Client: The site mixes exposed hydrophobic side chains and backbone groups with polar and charged neighbours, so a binder has to cover greasy surface while satisfying hydrogen bonds. The target is a predicted NifX-family Fe-Mo cluster-binding protein from Neptunomonas, possibly one domain of it.

Target sequence: MKIAVTSQNRKTVTEHAGACRKFWIFTVKDNQILTTQLLELPKEQSFRESDPHAEHPLDDIDVLITAGMGRGLPQRLKKKGIQALLTDISDPVEAVNQMLQVS

Starting nanobody, numbered sequentially along the chain: EVQLVESGGGLVQAGDSLRLSCTASGRIISTFAMAWFRQAPGKEREFVSVIRWVRGKTDYADSVRGRFSISADSAKNTVYLQMNSLKPEDTAVYYCAVIDSLRRSRFSDENEYDHWGQGTQVTVSS

Predicted starting complex, target first:
């Protein structure tokens, strides 16, 4: 399972998912984070600037977590089998752990 | 605005089964969890079951564990409650509820839920 978190400042979960170019990518197995890496998109590959019908560097993620997004992005991602979640949790690792630990 | 519409309630006999549906509509941006609560006459509303939207992980109140099953169809924004081996004690109005963002949540606490349906009546006769 791969989880992307919008983090334009590389420190917190950030808003404006469509314009965001920096994402923390978490690989998860057995409810545990195995790896964490920063992915930086070229400007033309942000969700806002990229063709929704073309291949995208984030096509292999299962979940996008962000502090804010426009309504069109969840629908675009759903067509690719990707679920978008809003959060007010500021720390990217805490947000991922909270998603994994509930129940 | 998110709107939740329950359906599938009715009058059945003890031992029967019923399947409730709840469809979320409107301008849905994010769903973290969907749950069922119920309120019997003269009692407080109580937790029945929850499903996490992303991983499909489920939990149940002890009084229904093993008899009720919650499931989801994310393509249709719909959650289901399959209720088997119904008892007169299951008679209640059943409510669907949603937590719409990722946060620390006690799923059995009704105050955690952002949106509620109008409810559907389930009546189990002996």

Consultant: Every structure and outcome here is a computed prediction, not a measurement. At the start, the binder's Ile29 and Ser30 in CDR1 rest on target Leu86, and its Val54 in CDR2 covers target Gln83, Leu85 and Met99. Its Leu102 in CDR3 lies between a target strand and helix.

Client: How would you tag the K57R design: better, worse or tie?

Consultant: A predicted tie, so the start remains the working design. In CDR2, Lys57 only grazes target Val102. Arginine hydrogen-bonds to target Asn31 and the Leu100 backbone, and binder Val54 gains contact with target Val63. The new bonds may merely replace bonds to water.

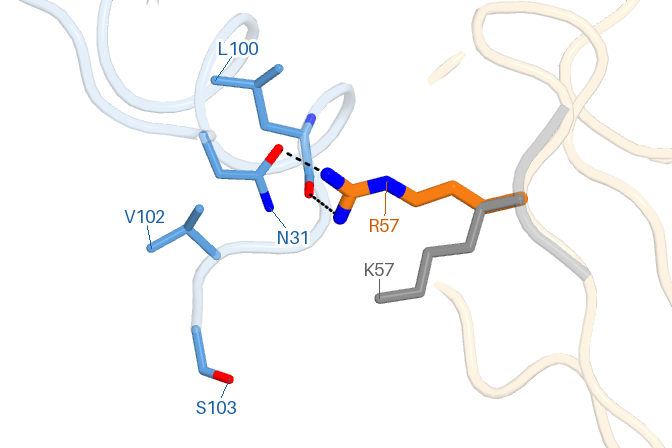
K57R with target Asn31, Leu100, Val102 and Ser103, showing the old side chain in gray, the new in orange and target residues in blue. Throughout, dashed lines are the polar contacts of just the one model drawn; the text goes by what most predictions agree on, which may be fewer bonds.

Client: Does S30V with V54Q help or hurt?

Consultant: It hurts badly in the prediction. Val30 adds contact with target Pro74 but loses serine's hydrogen bond to the target Leu86 backbone. Gln54 keeps target Gln83 but gives up Leu85 and Met99. Binder Ile29 also leaves target Leu86. Both the missing bond and the reduced hydrophobic cover could contribute.

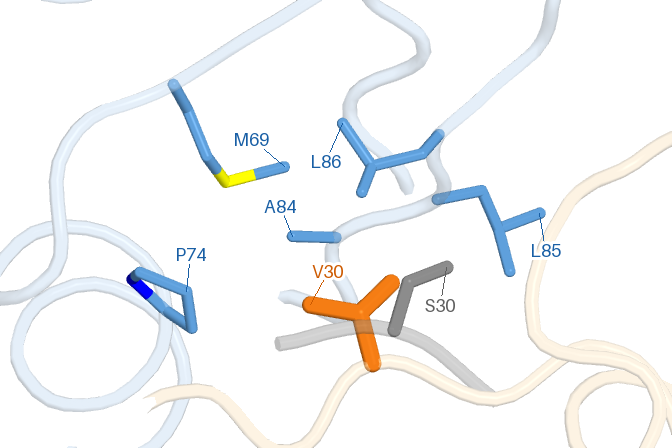
S30V with target Met69, Pro74, Ala84, Leu85 and Leu86.

Client: How does R27W with L102K change affinity?

Consultant: It is expected to lower it sharply, with no reliable placement on the target. In the working design, Arg27 of CDR1 leans on target Arg71 despite their like charges, and Leu102 nestles among target Ile65, Thr87, Ala95, Gln98 and Met99. Burying lysine's charge there is plausibly costly, though tryptophan may share the blame.

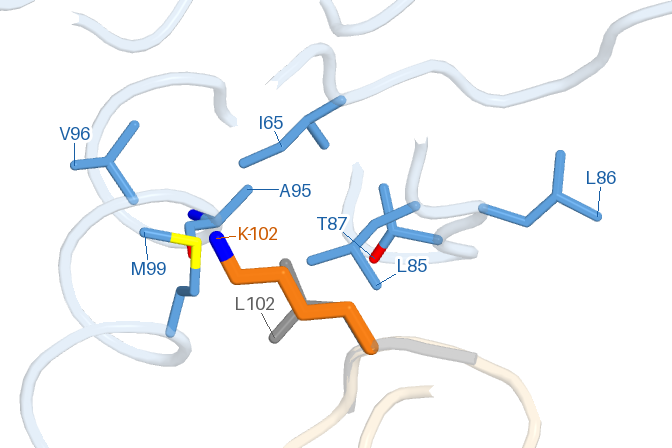
L102K laid onto the earlier design's pose, with target Ile65, Thr87, Ala95 and Met99.

Client: Is S30F with R52D likely to strengthen binding?

Consultant: No, predicted binding is far weaker, and the complex is uncertain. Phenylalanine puts bulk where Ser30 bonds to the target backbone. Aspartate shortens CDR2's Arg52 and reverses its charge, where arginine bonds to the target Val102 backbone. Their effects can't be separated.

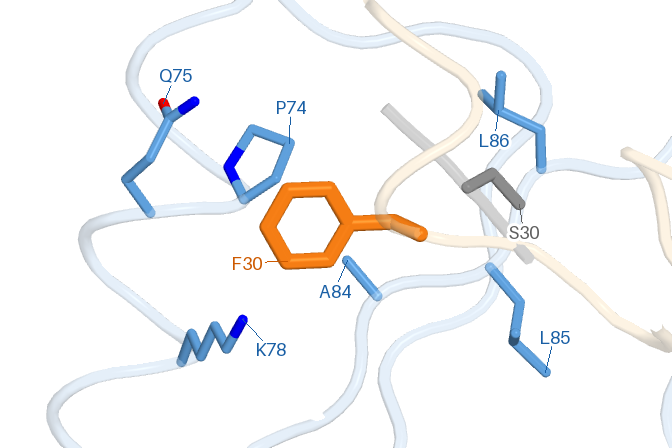
S30F with target Pro74, Lys78, Leu85 and Leu86.

Client: Does F32P leave affinity intact?

Consultant: No, computed affinity drops steeply, and no dependable arrangement emerges. Phe32 in CDR1 only brushes target Leu85, so its contacts don't explain this. Perhaps the ring supports the loop, or proline distorts its backbone.

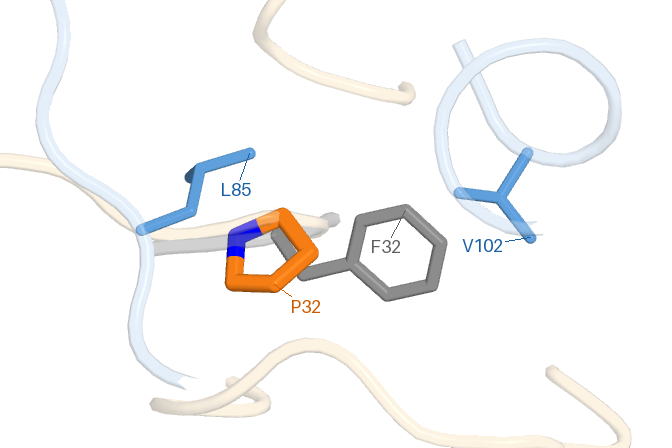
F32P with target Leu85 and Val102.

Client: Is R52L with W53M an upgrade over the working design?

Consultant: Yes, a predicted upgrade, and both mutations carry forward. In CDR2, Leu52 trades arginine's hold on target Val102 for packing against target Gln101. Position 53 hardly reaches target Gln83 either way. Binder Arg55 gains contact with target Leu100, while binder Arg104 loses its packing on target Gln98. The loop may fit better, but neither mutation earns the credit alone.

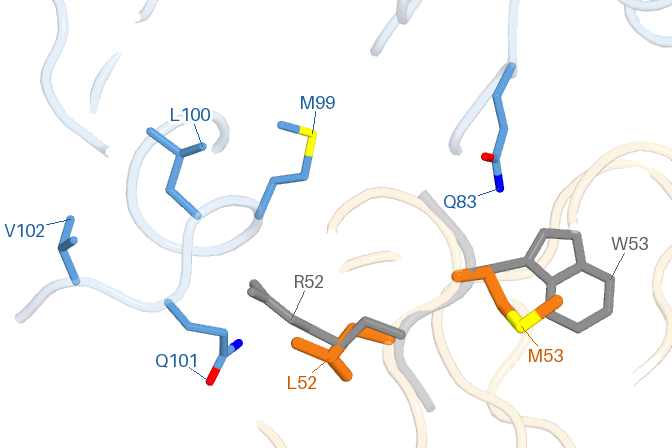
R52L and W53M with target Gln83, Leu100, Gln101 and Val102.

Client: Better, worse or tie for L102G?

Consultant: Far worse, as modelled, with no trustworthy pose. Glycine could in principle keep Leu102's backbone hydrogen bonds to target Leu86 and Thr87, but it has no side chain to set against target Ile65, Ala95 and Met99. That suggests filling this hydrophobic space matters, though extra loop flexibility may also hurt.

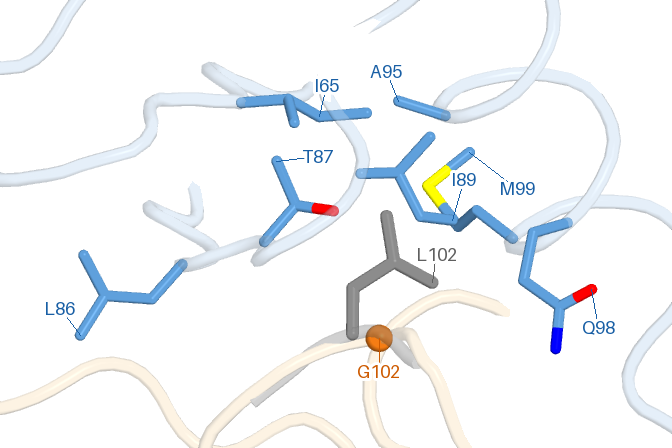
L102G with target Ile65, Leu86, Thr87, Ala95 and Met99.

Client: Does F32Y help or hurt?

Consultant: It helps in the prediction, and joins the working design. Phe32 now skims target Leu85, Gln98 and Gln101, whereas tyrosine hydrogen-bonds to both glutamines. The likely benefit is a hydroxyl that reaches their amides while the ring is preserved.

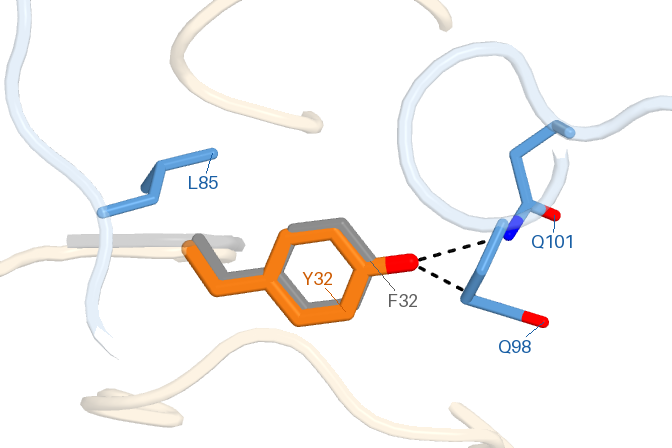
F32Y with target Leu85, Gln98 and Gln101.

Client: What does Y32Q with R104L do to affinity?

Consultant: It is predicted to lower it greatly, leaving the binder's position unresolved. Glutamine lacks the ring and reach of Tyr32, which bonds to the target glutamines. Leucine removes the charge of CDR3's Arg104, now only lightly touching target Gln98. Either could be responsible.

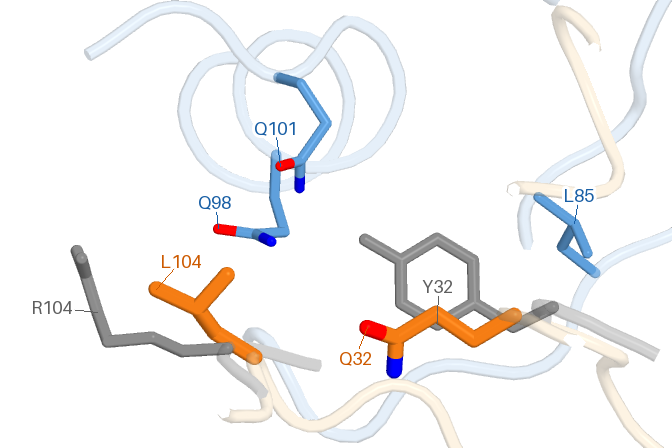
Y32Q and R104L laid onto the earlier design's pose, with target Leu85, Gln98 and Gln101.

Client: Is R103Y with S105K likely to tighten binding?

Consultant: No, it is expected to weaken it severely, and no convincing complex forms. In CDR3, Arg103 has only glancing contact with target Asp88, Ile89 and Gln98, as does Ser105 with target Gln98. Such faint contacts don't account for the loss.

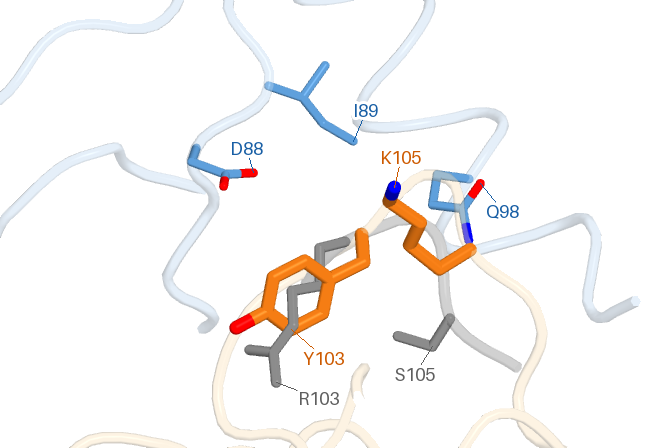
R103Y and S105K with target Asp88, Ile89 and Gln98.

Client: Does affinity survive Y32S intact?

Consultant: No, modelled affinity falls a long way. Serine loses the bonds to target Gln98 and Gln101 and scarcely meets target Leu85. Binder Arg55 and Lys57 also lose contact with target Met99 and Gln101, respectively. The hydroxyl apparently needs the ring to carry it within reach.

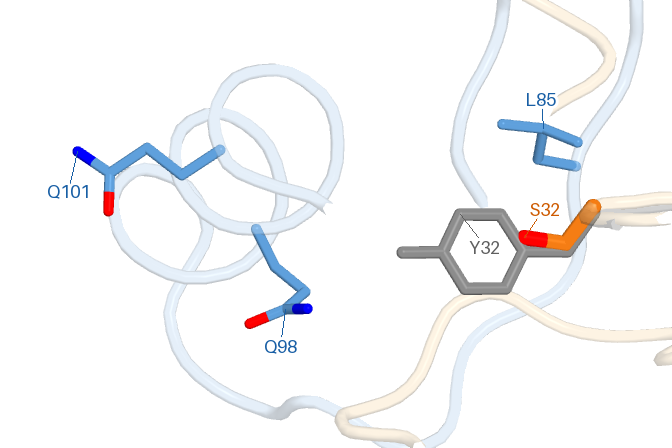
Y32S with target Leu85, Gln98 and Gln101.

Client: Is K57R an upgrade on the present working design?

Consultant: No, it's a predicted sideways move, so Lys57 stays. Both side chains lie against target Gln101, and either long, positive residue seems to serve.

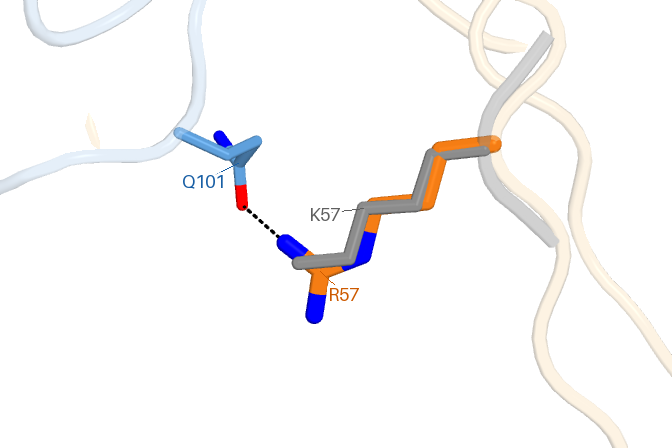
K57R with target Gln101.

Client: Which tag does S101T get: better, worse or tie?

Consultant: Better, by prediction, and it enters the working design. In CDR3, Ser101 rests on target Leu86, while threonine meets target Thr87 and Asp88 instead. Its extra methyl may improve the fit or steady the loop beside binder Leu102.

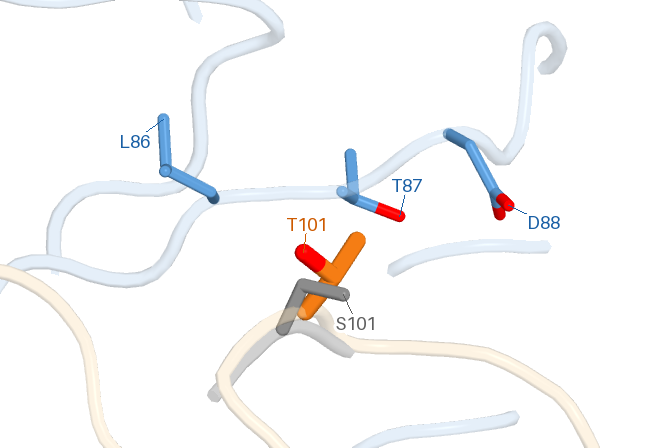
S101T with target Leu86, Thr87 and Asp88.

Client: Does R103S help or hurt?

Consultant: It is predicted to hurt a great deal. Both residues merely graze target Asp88, Ile89 and Gln98. However, binder Tyr32 loses its bond to target Gln98, and binder Arg55 comes off target Leu100. Arginine may organize the loops or offer a favorable charge near target Asp88.

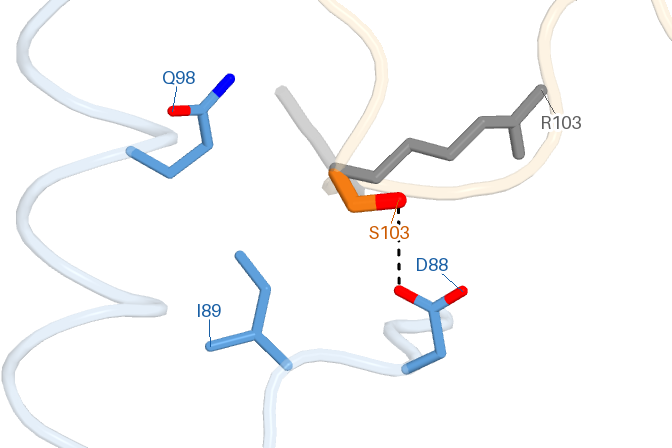
R103S with target Asp88, Ile89 and Gln98.

Client: How does T31S change affinity?

Consultant: It probably lowers it, with a clear but less drastic computed loss. Either CDR1 residue makes only marginal contact with target Leu85, so the interface offers no explanation. Threonine's branching might help shape the loop.

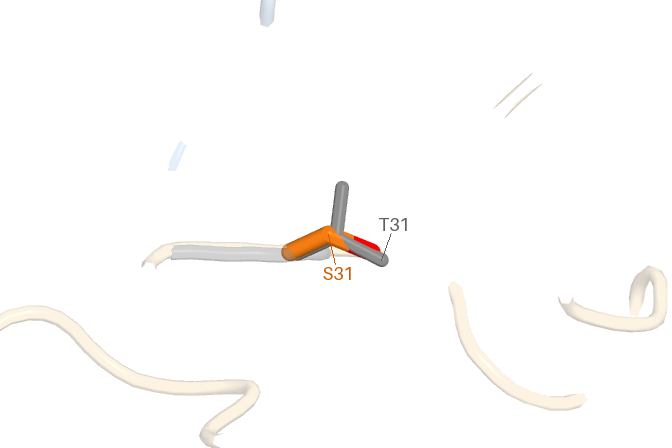
T31S, with no target residue close enough to be drawn.

Client: Is T101E with R103Q likely to strengthen binding?

Consultant: No, modelled binding is much weaker. Glu101 exchanges threonine's contacts for target Leu86 and brings negative charge close to target Asp88. Gln103 gains a backbone hydrogen bond to target Gln98 but lacks arginine's charge. Repulsion is plausible, though R103S shows that replacing the arginine can be costly by itself.

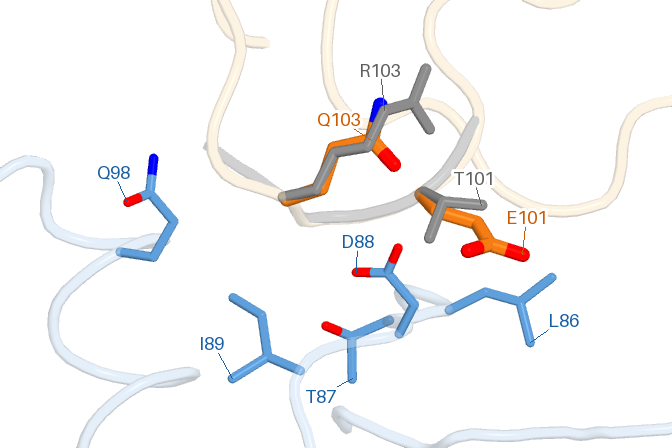
T101E and R103Q with target Leu86, Thr87, Asp88, Ile89 and Gln98.

Client: Which design comes out best overall?

Consultant: The one carrying F32Y, R52L, W53M and S101T. It is predicted to be far better than the start, with a confidently modelled interface.

Its sequence: EVQLVESGGGLVQAGDSLRLSCTASGRIISTYAMAWFRQAPGKEREFVSVILMVRGKTDYADSVRGRFSISADSAKNTVYLQMNSLKPEDTAVYYCAVIDTLRRSRFSDENEYDHWGQGTQVTVSS

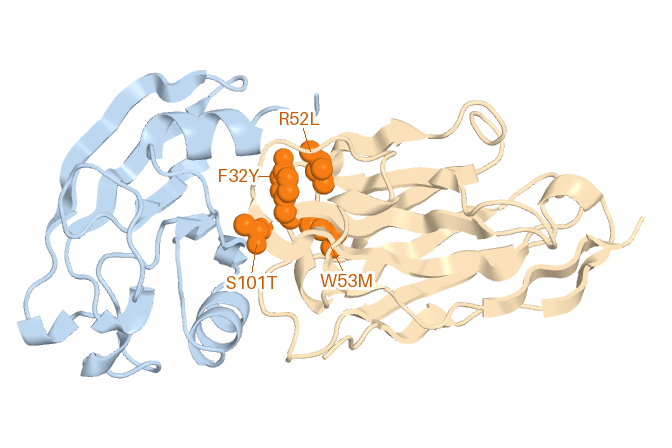
The whole final complex, with the target pale blue, the binder pale orange and side chains that differ from the start as orange spheres.

Client: So what does this target want from a binder?

Consultant: The predictions favor hydrophobic packing secured by hydrogen bonds to the target backbone. Binder Leu102 fills the space by target Ile65, Ala95 and Met99, and both it and the small, polar Ser30 bond to the target Leu86 backbone. Binder Ile29 covers target Met69 and Leu86, and binder Val54 covers target Leu85 and Met99, though no single mutation isolates positions 29, 30 or 54.

Around that core, they favor tyrosine at binder position 32, which retains its bond to target Gln98 in the final design, threonine at 101, and Leu52 paired with Met53. They also favor keeping binder Thr31 and Arg103 despite their slight contacts, while position 57 takes lysine or arginine. They argue against removing the ring at 32 or the side chain at 102. More tentatively, from paired mutations, they discourage charge at 102, larger nonpolar residues at 30, a polar residue at 54, and an acid near target Asp88.